Editing a minibinder against methionine--tRNA ligase

The target is methionine--tRNA ligase from the Patescibacteria group, possibly a single domain of it. Its site spans strands, loops and a helical stretch, mixing hydrophobic and charged side chains.

Target sequence: MVTHDDFKKIEIRVGEILSAERLEGSEKLLKLSVDLGEERPRQVIAGIAPFFLDPFVLVGKRCAFAANLEPRQILGEISEAMILAAASKQSLSLLEVGSAIPSGMLIR

Starting binder, 93 residues: SFAMLDEFVEILEELIAKVKDPELKAAMEKELAKFKKAFEEFKAQGPASEFEIRRFLARGVRGFNDVFDEIGNENAREVFEEFGKRVVKLLKQ

Modelled complex:
Amino acid sequence: MVTHDDFKKIEIRVGEILSAERLEGSEKLLKLSVDLGEERPRQVIAGIAPFFLDPFVLVGKRCAFAANLEPRQILGEISEAMILAAASKQSLSLLEVGSAIPSGMLIR
Amino acid sequence: SFAMLDEFVEILEELIAKVKDPELKAAMEKELAKFKKAFEEFKAQGPASEFEIRRFLARGVRGFNDVFDEIGNENAREVFEEFGKRVVKLLKQ
Repeated sequence: MVTHDDFKKIEIRVGEILSAERLEGSEKLLKLSVDLGEERPRQVIAGIAPFFLDPFVLVGKRCAFAANLEPRQILGEISEAMILAAASKQSLSLLEVGSAIPSGMLIR
Repeated sequence: SFAMLDEFVEILEELIAKVKDPELKAAMEKELAKFKKAFEEFKAQGPASEFEIRRFLARGVRGFNDVFDEIGNENAREVFEEFGKRVVKLLKQ
């Protein structure tokens, strides 16, 4: 069981996807450019490629991201956040946020 | 420079000219008119960074993707495929 204080350590924020493409050398990974309300977009490497035959459908979507994880190196690329999704073997749903909420807004 | 957004408009004008389905064509024309109005307002605010331009473009892309999804017929899928190819190429420049 986690406390409310423990949960508050995780920063989940609204991000707008500016671009999305398959990561070369992987069947599972997408490379996203994401506006998280900062001066520059972040790169995000996400294991959602099998659910998006054409990743272009993701451009402009506003989604929930974990924004304060340590950066990870994945296949020679740096991932600076993590996109949140509900998934099974057959399907995936991103957690999308309405247009009235600014990029970078904290989700609590 | 606003050249990327100018090219986006040109891509849409070319695609709209080839659209077969009248409902899709009308919806795309309406969406392009909305984008052009927003683009003129955006330009009037002065110079924009590459990030601001790519953000504006991504929002325009979302608007057209919504049109293709709402119409959802075979012609919309064909046009979406070509739209995606052209815009992905634009984003990589």

Binder helix 3 lies across target Leu18 and Val59, and both helix 3 and helix 4 meet target Phe56. All structures, and all judgments of whether an edit helps binding, are computed rather than measured. Residues below are the binder's unless marked as the target's.

Is Arg55Lys + Val61Ile predicted to strengthen or weaken binding?

Result: Predicted to strengthen it, so this candidate becomes the working design. On helix 3, Lys55 gives up arginine's salt bridge to target Asp35 but rests against that residue and target Leu18. Ile61 keeps valine's contacts with target Phe56 and Val59. Its extra carbon may fill this hydrophobic spot better, though either edit could be responsible.

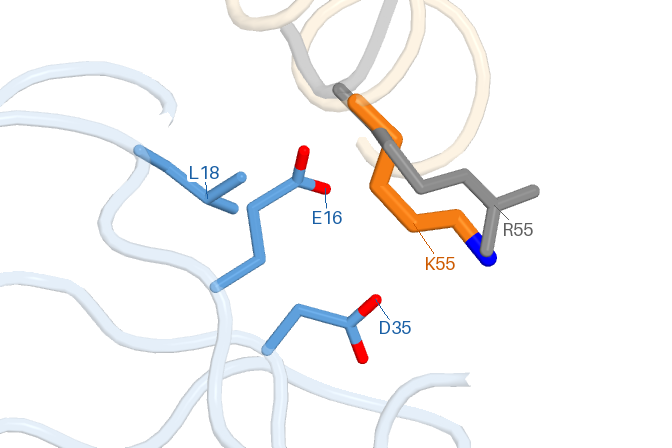
Arg55Lys near target Leu18 and Asp35, with the old side chain gray, the new one orange and target residues blue. Each close-up shows one of several predicted models, with close polar atoms joined by dashes; only those that persist from model to model count as bonds in the text.

Does Ala58His + Leu91Met improve predicted binding?

Result: No, it makes it much worse, and no reliable bound arrangement emerges. Ala58 sits against target Leu18, where a histidine ring may not fit. Leu91, on helix 4, only grazes the target, so crowding at 58 seems the likelier cause.

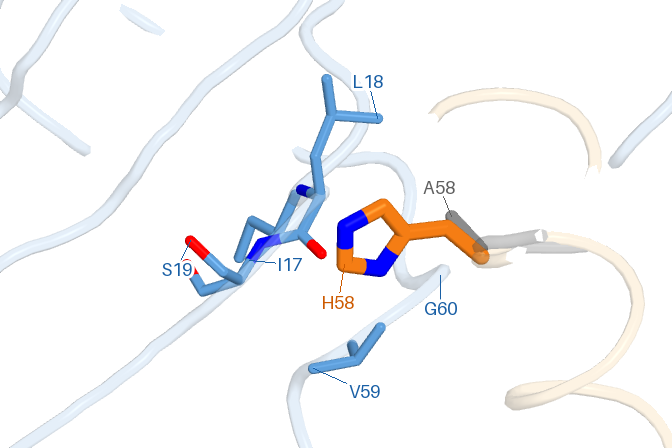
Ala58His laid onto the earlier pose, near target Leu18, Val59 and Gly60.

What is the expected binding outcome of Phe51Arg + Arg62His?

Result: Probably greatly diminished binding, with no dependable model of the complex. Phe51 lies against target Leu18, Asp35 and the Glu39 to Pro41 loop, while Arg62 bonds to the target's Gly60 backbone and Glu96 side chain. Arginine may replace the flat hydrophobic ring poorly, and histidine may be too short for those bonds.

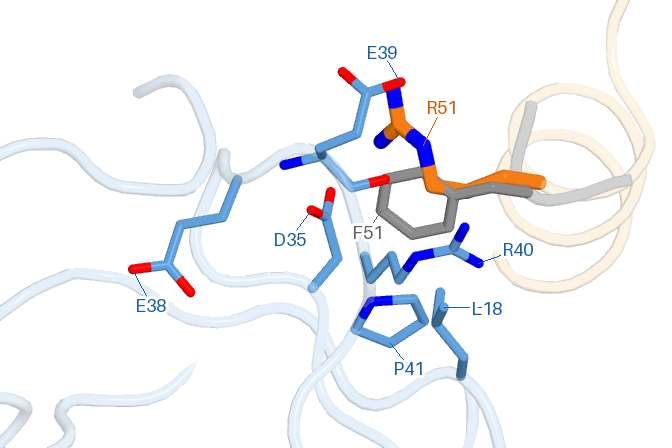
Phe51Arg beside target Leu18, Asp35 and Pro41.

Is Ala58Gln + Asn65Tyr predicted to strengthen or weaken binding?

Result: Predicted to weaken it sharply, leaving the binder's placement uncertain. Both edits enlarge helix 3 residues. Glutamine may crowd target Leu18, and tyrosine probably cannot copy asparagine's hydrogen bond to the backbone of target Phe56.

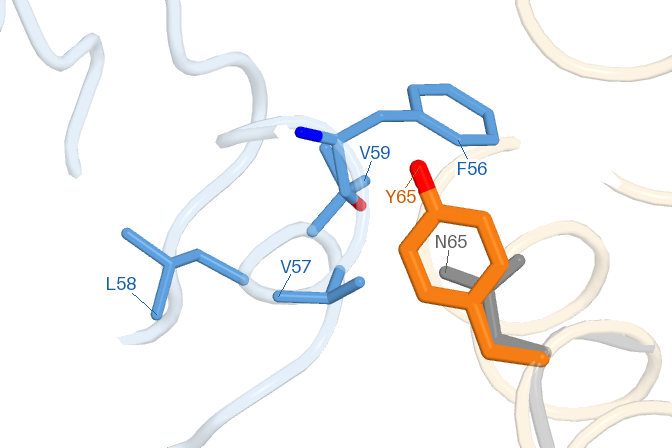
Asn65Tyr laid onto the earlier pose, near target Phe56 and Val57.

Does Ala58Val + Lys92Gln improve predicted binding?

Result: No, it makes it far worse. Val58 touches target Glu16 and Val59 as well as Leu18, but Lys55 comes off target Leu18 and Arg62 off target Lys61, as if the added bulk displaced the helix. Gln92 also forfeits lysine's salt bridge to target Glu21, so the blame may be shared.

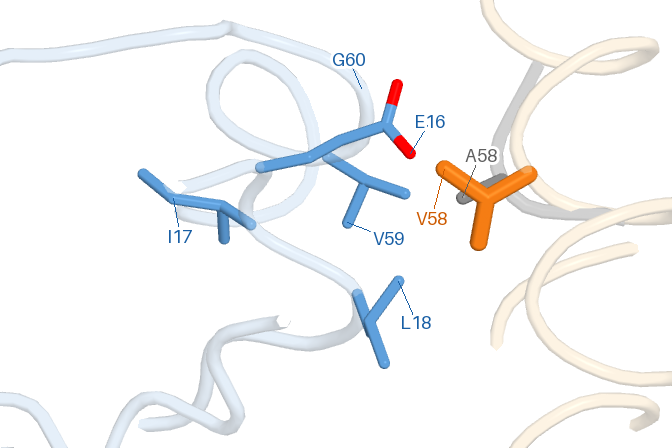
Ala58Val among target Glu16, Leu18 and Val59.

What is the expected binding outcome of Phe51Asn + Ile61Val?

Result: Probably much diminished binding. Asn51 trades the ring's broad packing for a hydrogen bond to the backbone of target Glu39, and a new salt bridge from Lys55 to target Asp35 does not compensate. Val61 keeps isoleucine's partners, suggesting that the missing ring is the main cost.

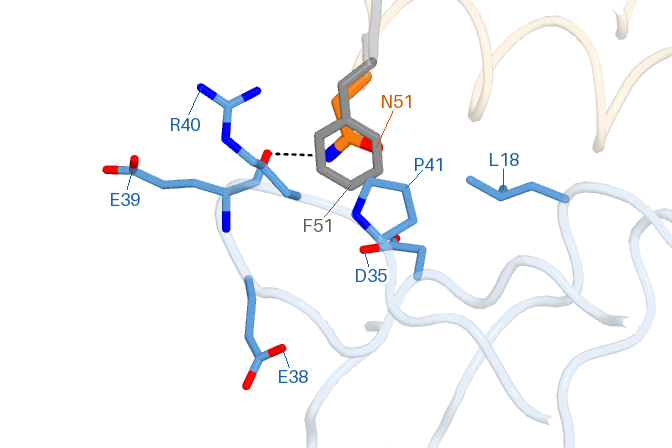
Phe51Asn beside target Leu18, Glu39 and Pro41.

Is Asn65Leu + Glu78Lys + Glu81Ala predicted to strengthen or weaken binding?

Result: Predicted to strengthen it, and all three edits join the working design. Leu65 loses asparagine's backbone hydrogen bond but covers target Val57 as well as Phe56, a plausible hydrophobic match. Arg62 exchanges its bonds to target Gly60 and Glu96 for bonds to the backbone of target Val57 and Val59. Positions 78 and 81 make no lasting target contact, though their change in charge could contribute.

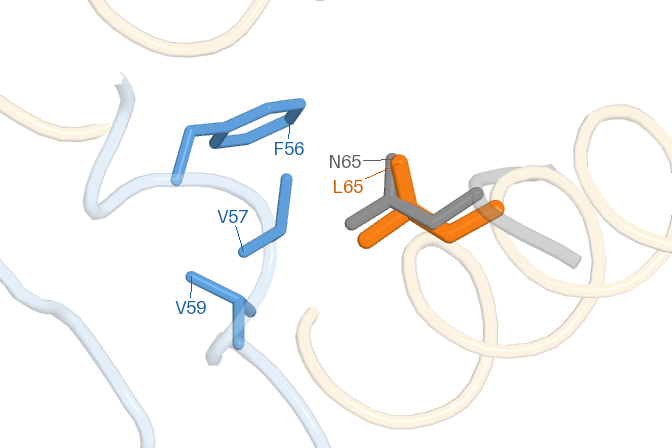
Asn65Leu with target Phe56, Val57 and Val59.

Does Ile61Phe + Phe83Lys improve predicted binding?

Result: No, it makes it much worse. Phe61 still meets target Phe56 and Val59, but Lys83 abandons target Phe56, as does Val87, and Phe80 leaves target Val57. Despite new contacts elsewhere, the hydrophobic cluster appears loosened by the charge at 83, the bulk at 61, or both.

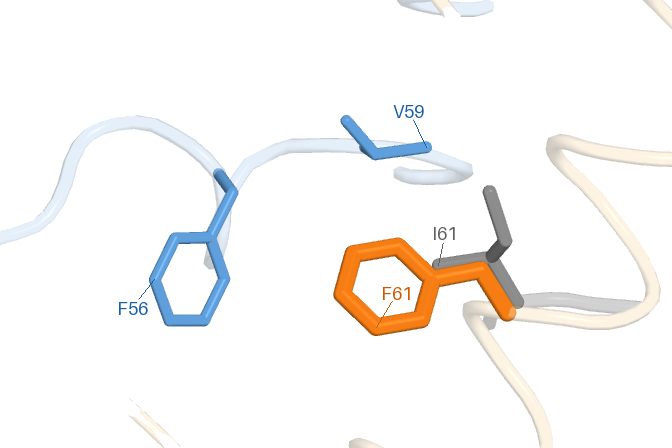
Ile61Phe with target Phe56 and Val59.

What is the expected binding outcome of Arg59Gln + Ile61Tyr?

Result: Probably greatly diminished binding, with no trustworthy pose. Neutral glutamine cannot keep arginine's salt bridge to target Glu16, and tyrosine may be too large and polar for isoleucine's place against target Phe56 and Val59.

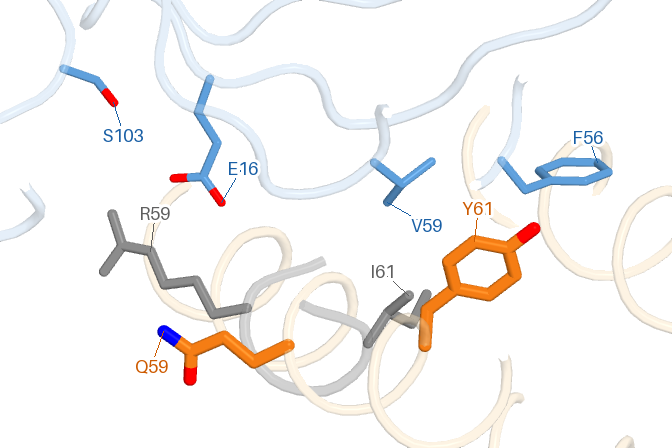
Arg59Gln + Ile61Tyr near target Glu16, Phe56 and Val59.

Is Phe83Tyr + Leu91Met predicted to strengthen or weaken binding?

Result: Predicted to strengthen it, and both edits are kept. Tyr83 preserves the aromatic contact with target Phe56. Where leucine only brushes the surface, Met91 settles against target Ser19, Phe56 and Val59. Its longer, flexible chain plausibly explains the gain, although the two edits are not separated.

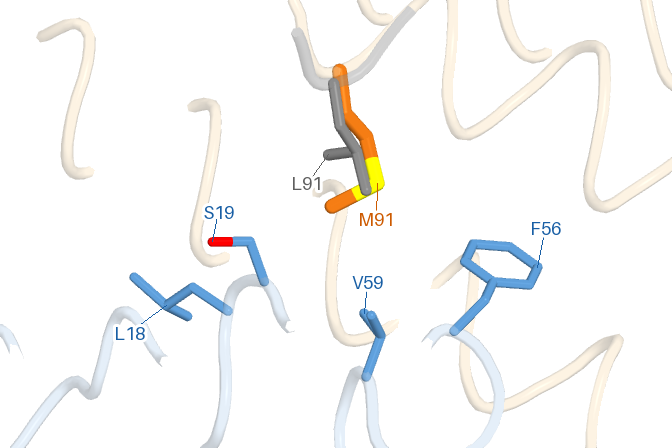
Leu91Met near target Ser19, Phe56 and Val59.

Does Arg62Ala + Met91Gln improve predicted binding?

Result: No, it makes it far worse. Ala62 loses arginine's hydrogen bonds to the backbone of target Val57 and Val59 and hardly reaches the surface. Gln91 bonds to the backbone of target Leu18 but sheds methionine's packing. That polar contact apparently cannot repay the combined losses.

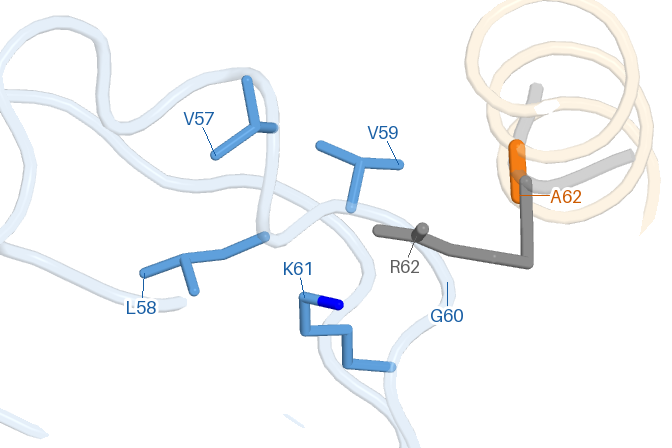
Arg62Ala beside target Val57, Val59 and Gly60.

What is the expected binding outcome of Phe51Glu + Arg62Gly + Met91Val?

Result: Probably much diminished binding, and the complex cannot be modelled confidently. Glu51 would bring negative charge near target Asp35 and Glu39. Glycine removes the side chain that bonds to the target backbone and may destabilize helix 3, while valine lacks methionine's reach.

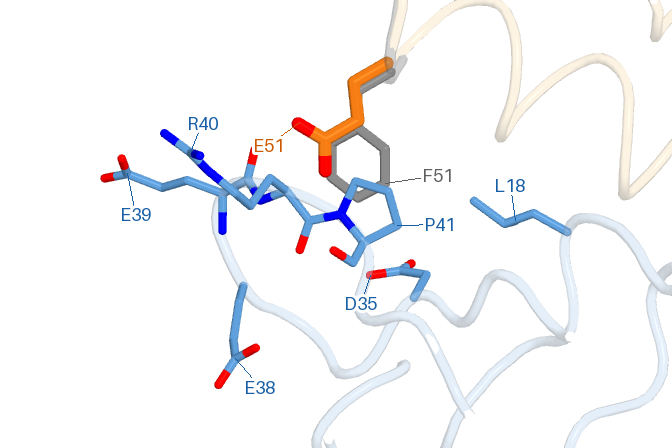
Phe51Glu laid onto the earlier pose, near target Asp35, Glu38 and Glu39.

Is Tyr83Ala + Met91Ile predicted to strengthen or weaken binding?

Result: Predicted to weaken it. Ala83 scarcely reaches target Phe56, and Ile91 only skims target Leu18 and Ser19. Both edits withdraw packing from target Phe56, suggesting that hydrophobic side chains here also need the size and shape to reach it.

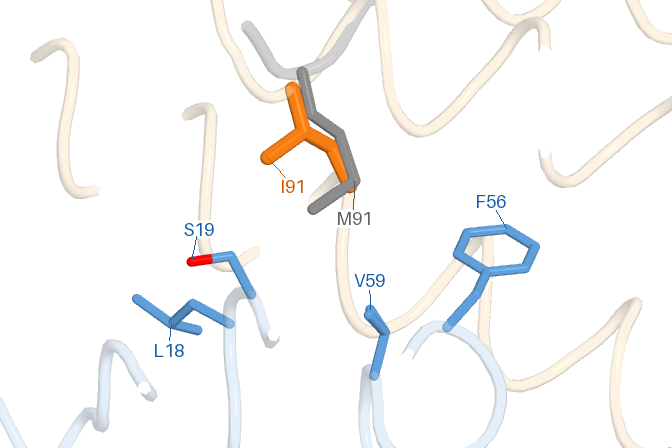
Met91Ile near target Leu18, Ser19 and Phe56.

Does Arg54Gln + Lys55Tyr improve predicted binding?

Result: No, it makes it much worse, with no convincing placement. Arg54 has only glancing contact with target Leu18, whereas Lys55 lies against target Leu18 and Asp35. Removing two positive charges near an acidic patch may hurt, as may forcing in a rigid ring.

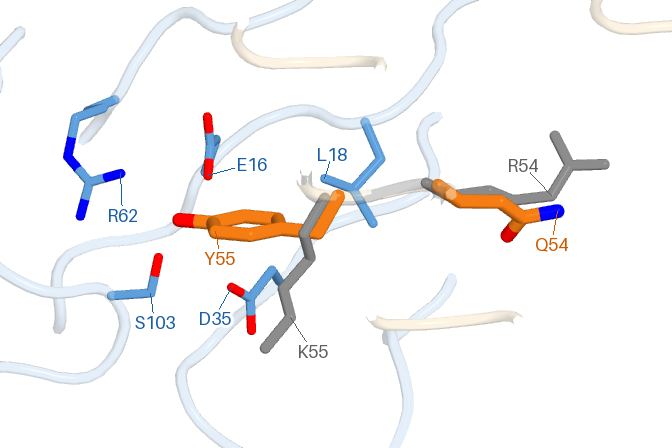
Arg54Gln + Lys55Tyr laid onto the earlier pose, near target Glu16, Leu18 and Asp35.

What is the expected binding outcome of Arg59Asp + Arg62Ala + Met91Val?

Result: Probably greatly diminished binding, with the pose unresolved. Asp59 would face target Glu16 with a like charge in place of a salt bridge. The shorter residues at 62 and 91 presumably also sacrifice backbone hydrogen bonds and hydrophobic packing, respectively.

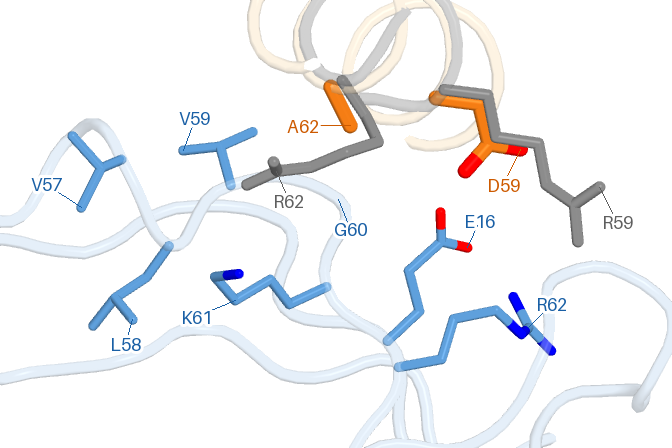
Arg59Asp + Arg62Ala laid onto the earlier pose, near target Glu16, Val57 and Val59.

Is Ile61Val + Leu65Phe + Gly84Ser predicted to strengthen or weaken binding?

Result: Predicted to weaken it. Val61 and Phe65 keep their predecessors' hydrophobic partners, while Ser84 adds a hydrogen bond to target Asp54 and closer contact with target Phe56. The contacts do not explain the decline.

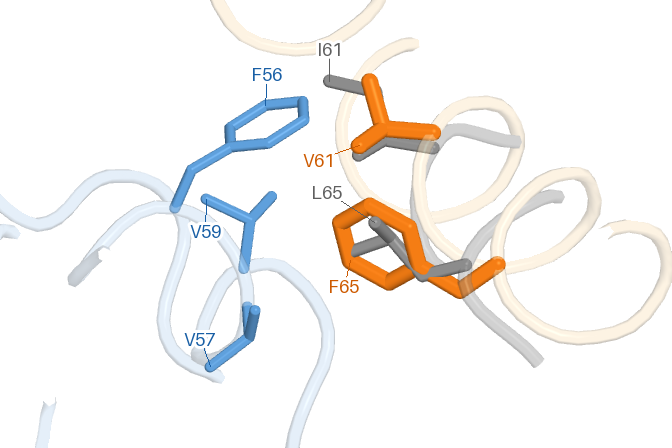
Ile61Val + Leu65Phe with target Phe56, Val57 and Val59.

Does Phe51Tyr + Arg59Ile improve predicted binding?

Result: No, it makes it worse. Tyr51 retains the ring's packing and adds hydrogen bonds to target Asp35 and the backbone of target Glu38. Ile59, however, loses the salt bridge to target Glu16, which may outweigh those additions.

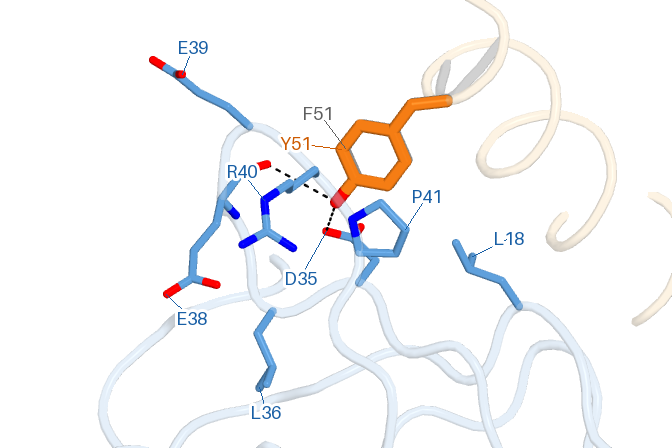
Phe51Tyr beside target Leu18, Asp35 and Glu38.

The best design overall carries Arg55Lys + Val61Ile + Asn65Leu + Glu78Lys + Glu81Ala + Phe83Tyr + Leu91Met. It is predicted to bind far better than the starting binder, and its interface is modelled with confidence.

Final sequence: SFAMLDEFVEILEELIAKVKDPELKAAMEKELAKFKKAFEEFKAQGPASEFEIRKFLARGIRGFLDVFDEIGNENARKVFAEYGKRVVKLMKQ

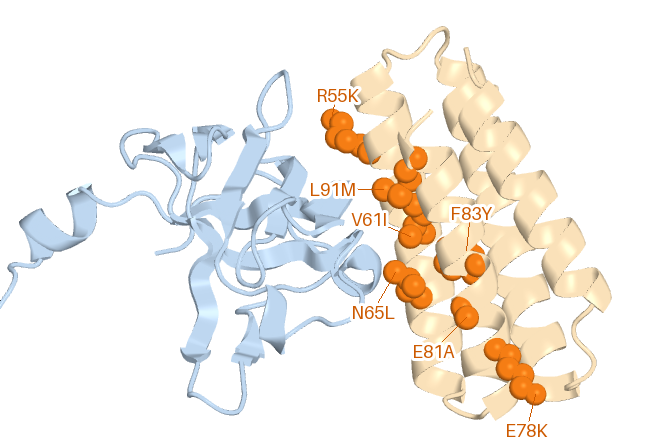
The final complex, with the target pale blue, the binder pale orange and side chains that differ from the start as orange spheres.

The predictions favor a hydrophobic cluster around target Phe56, Val57 and Val59: aliphatic Ile61 and Leu65, aromatic rings at 80 and 83, valines at 87 and 88, and a long, flexible Met91. Around target Leu18, they favor a ring at 51, lysine at 55 and a small alanine at 58. Binder Arg62 supplies hydrogen bonds to the target backbone, while Arg59 and Lys92 pair with target Glu16 and Glu21.

Because the edits come in groups, each preference is an inference. With that caution, the predictions favor avoiding bulk at 58, rings at 61 and 65, charged or small polar residues at 51, shorter side chains at 62, 83 and 91, and loss of positive charge at 59. They also disfavor trading broad packing for a lone hydrogen bond.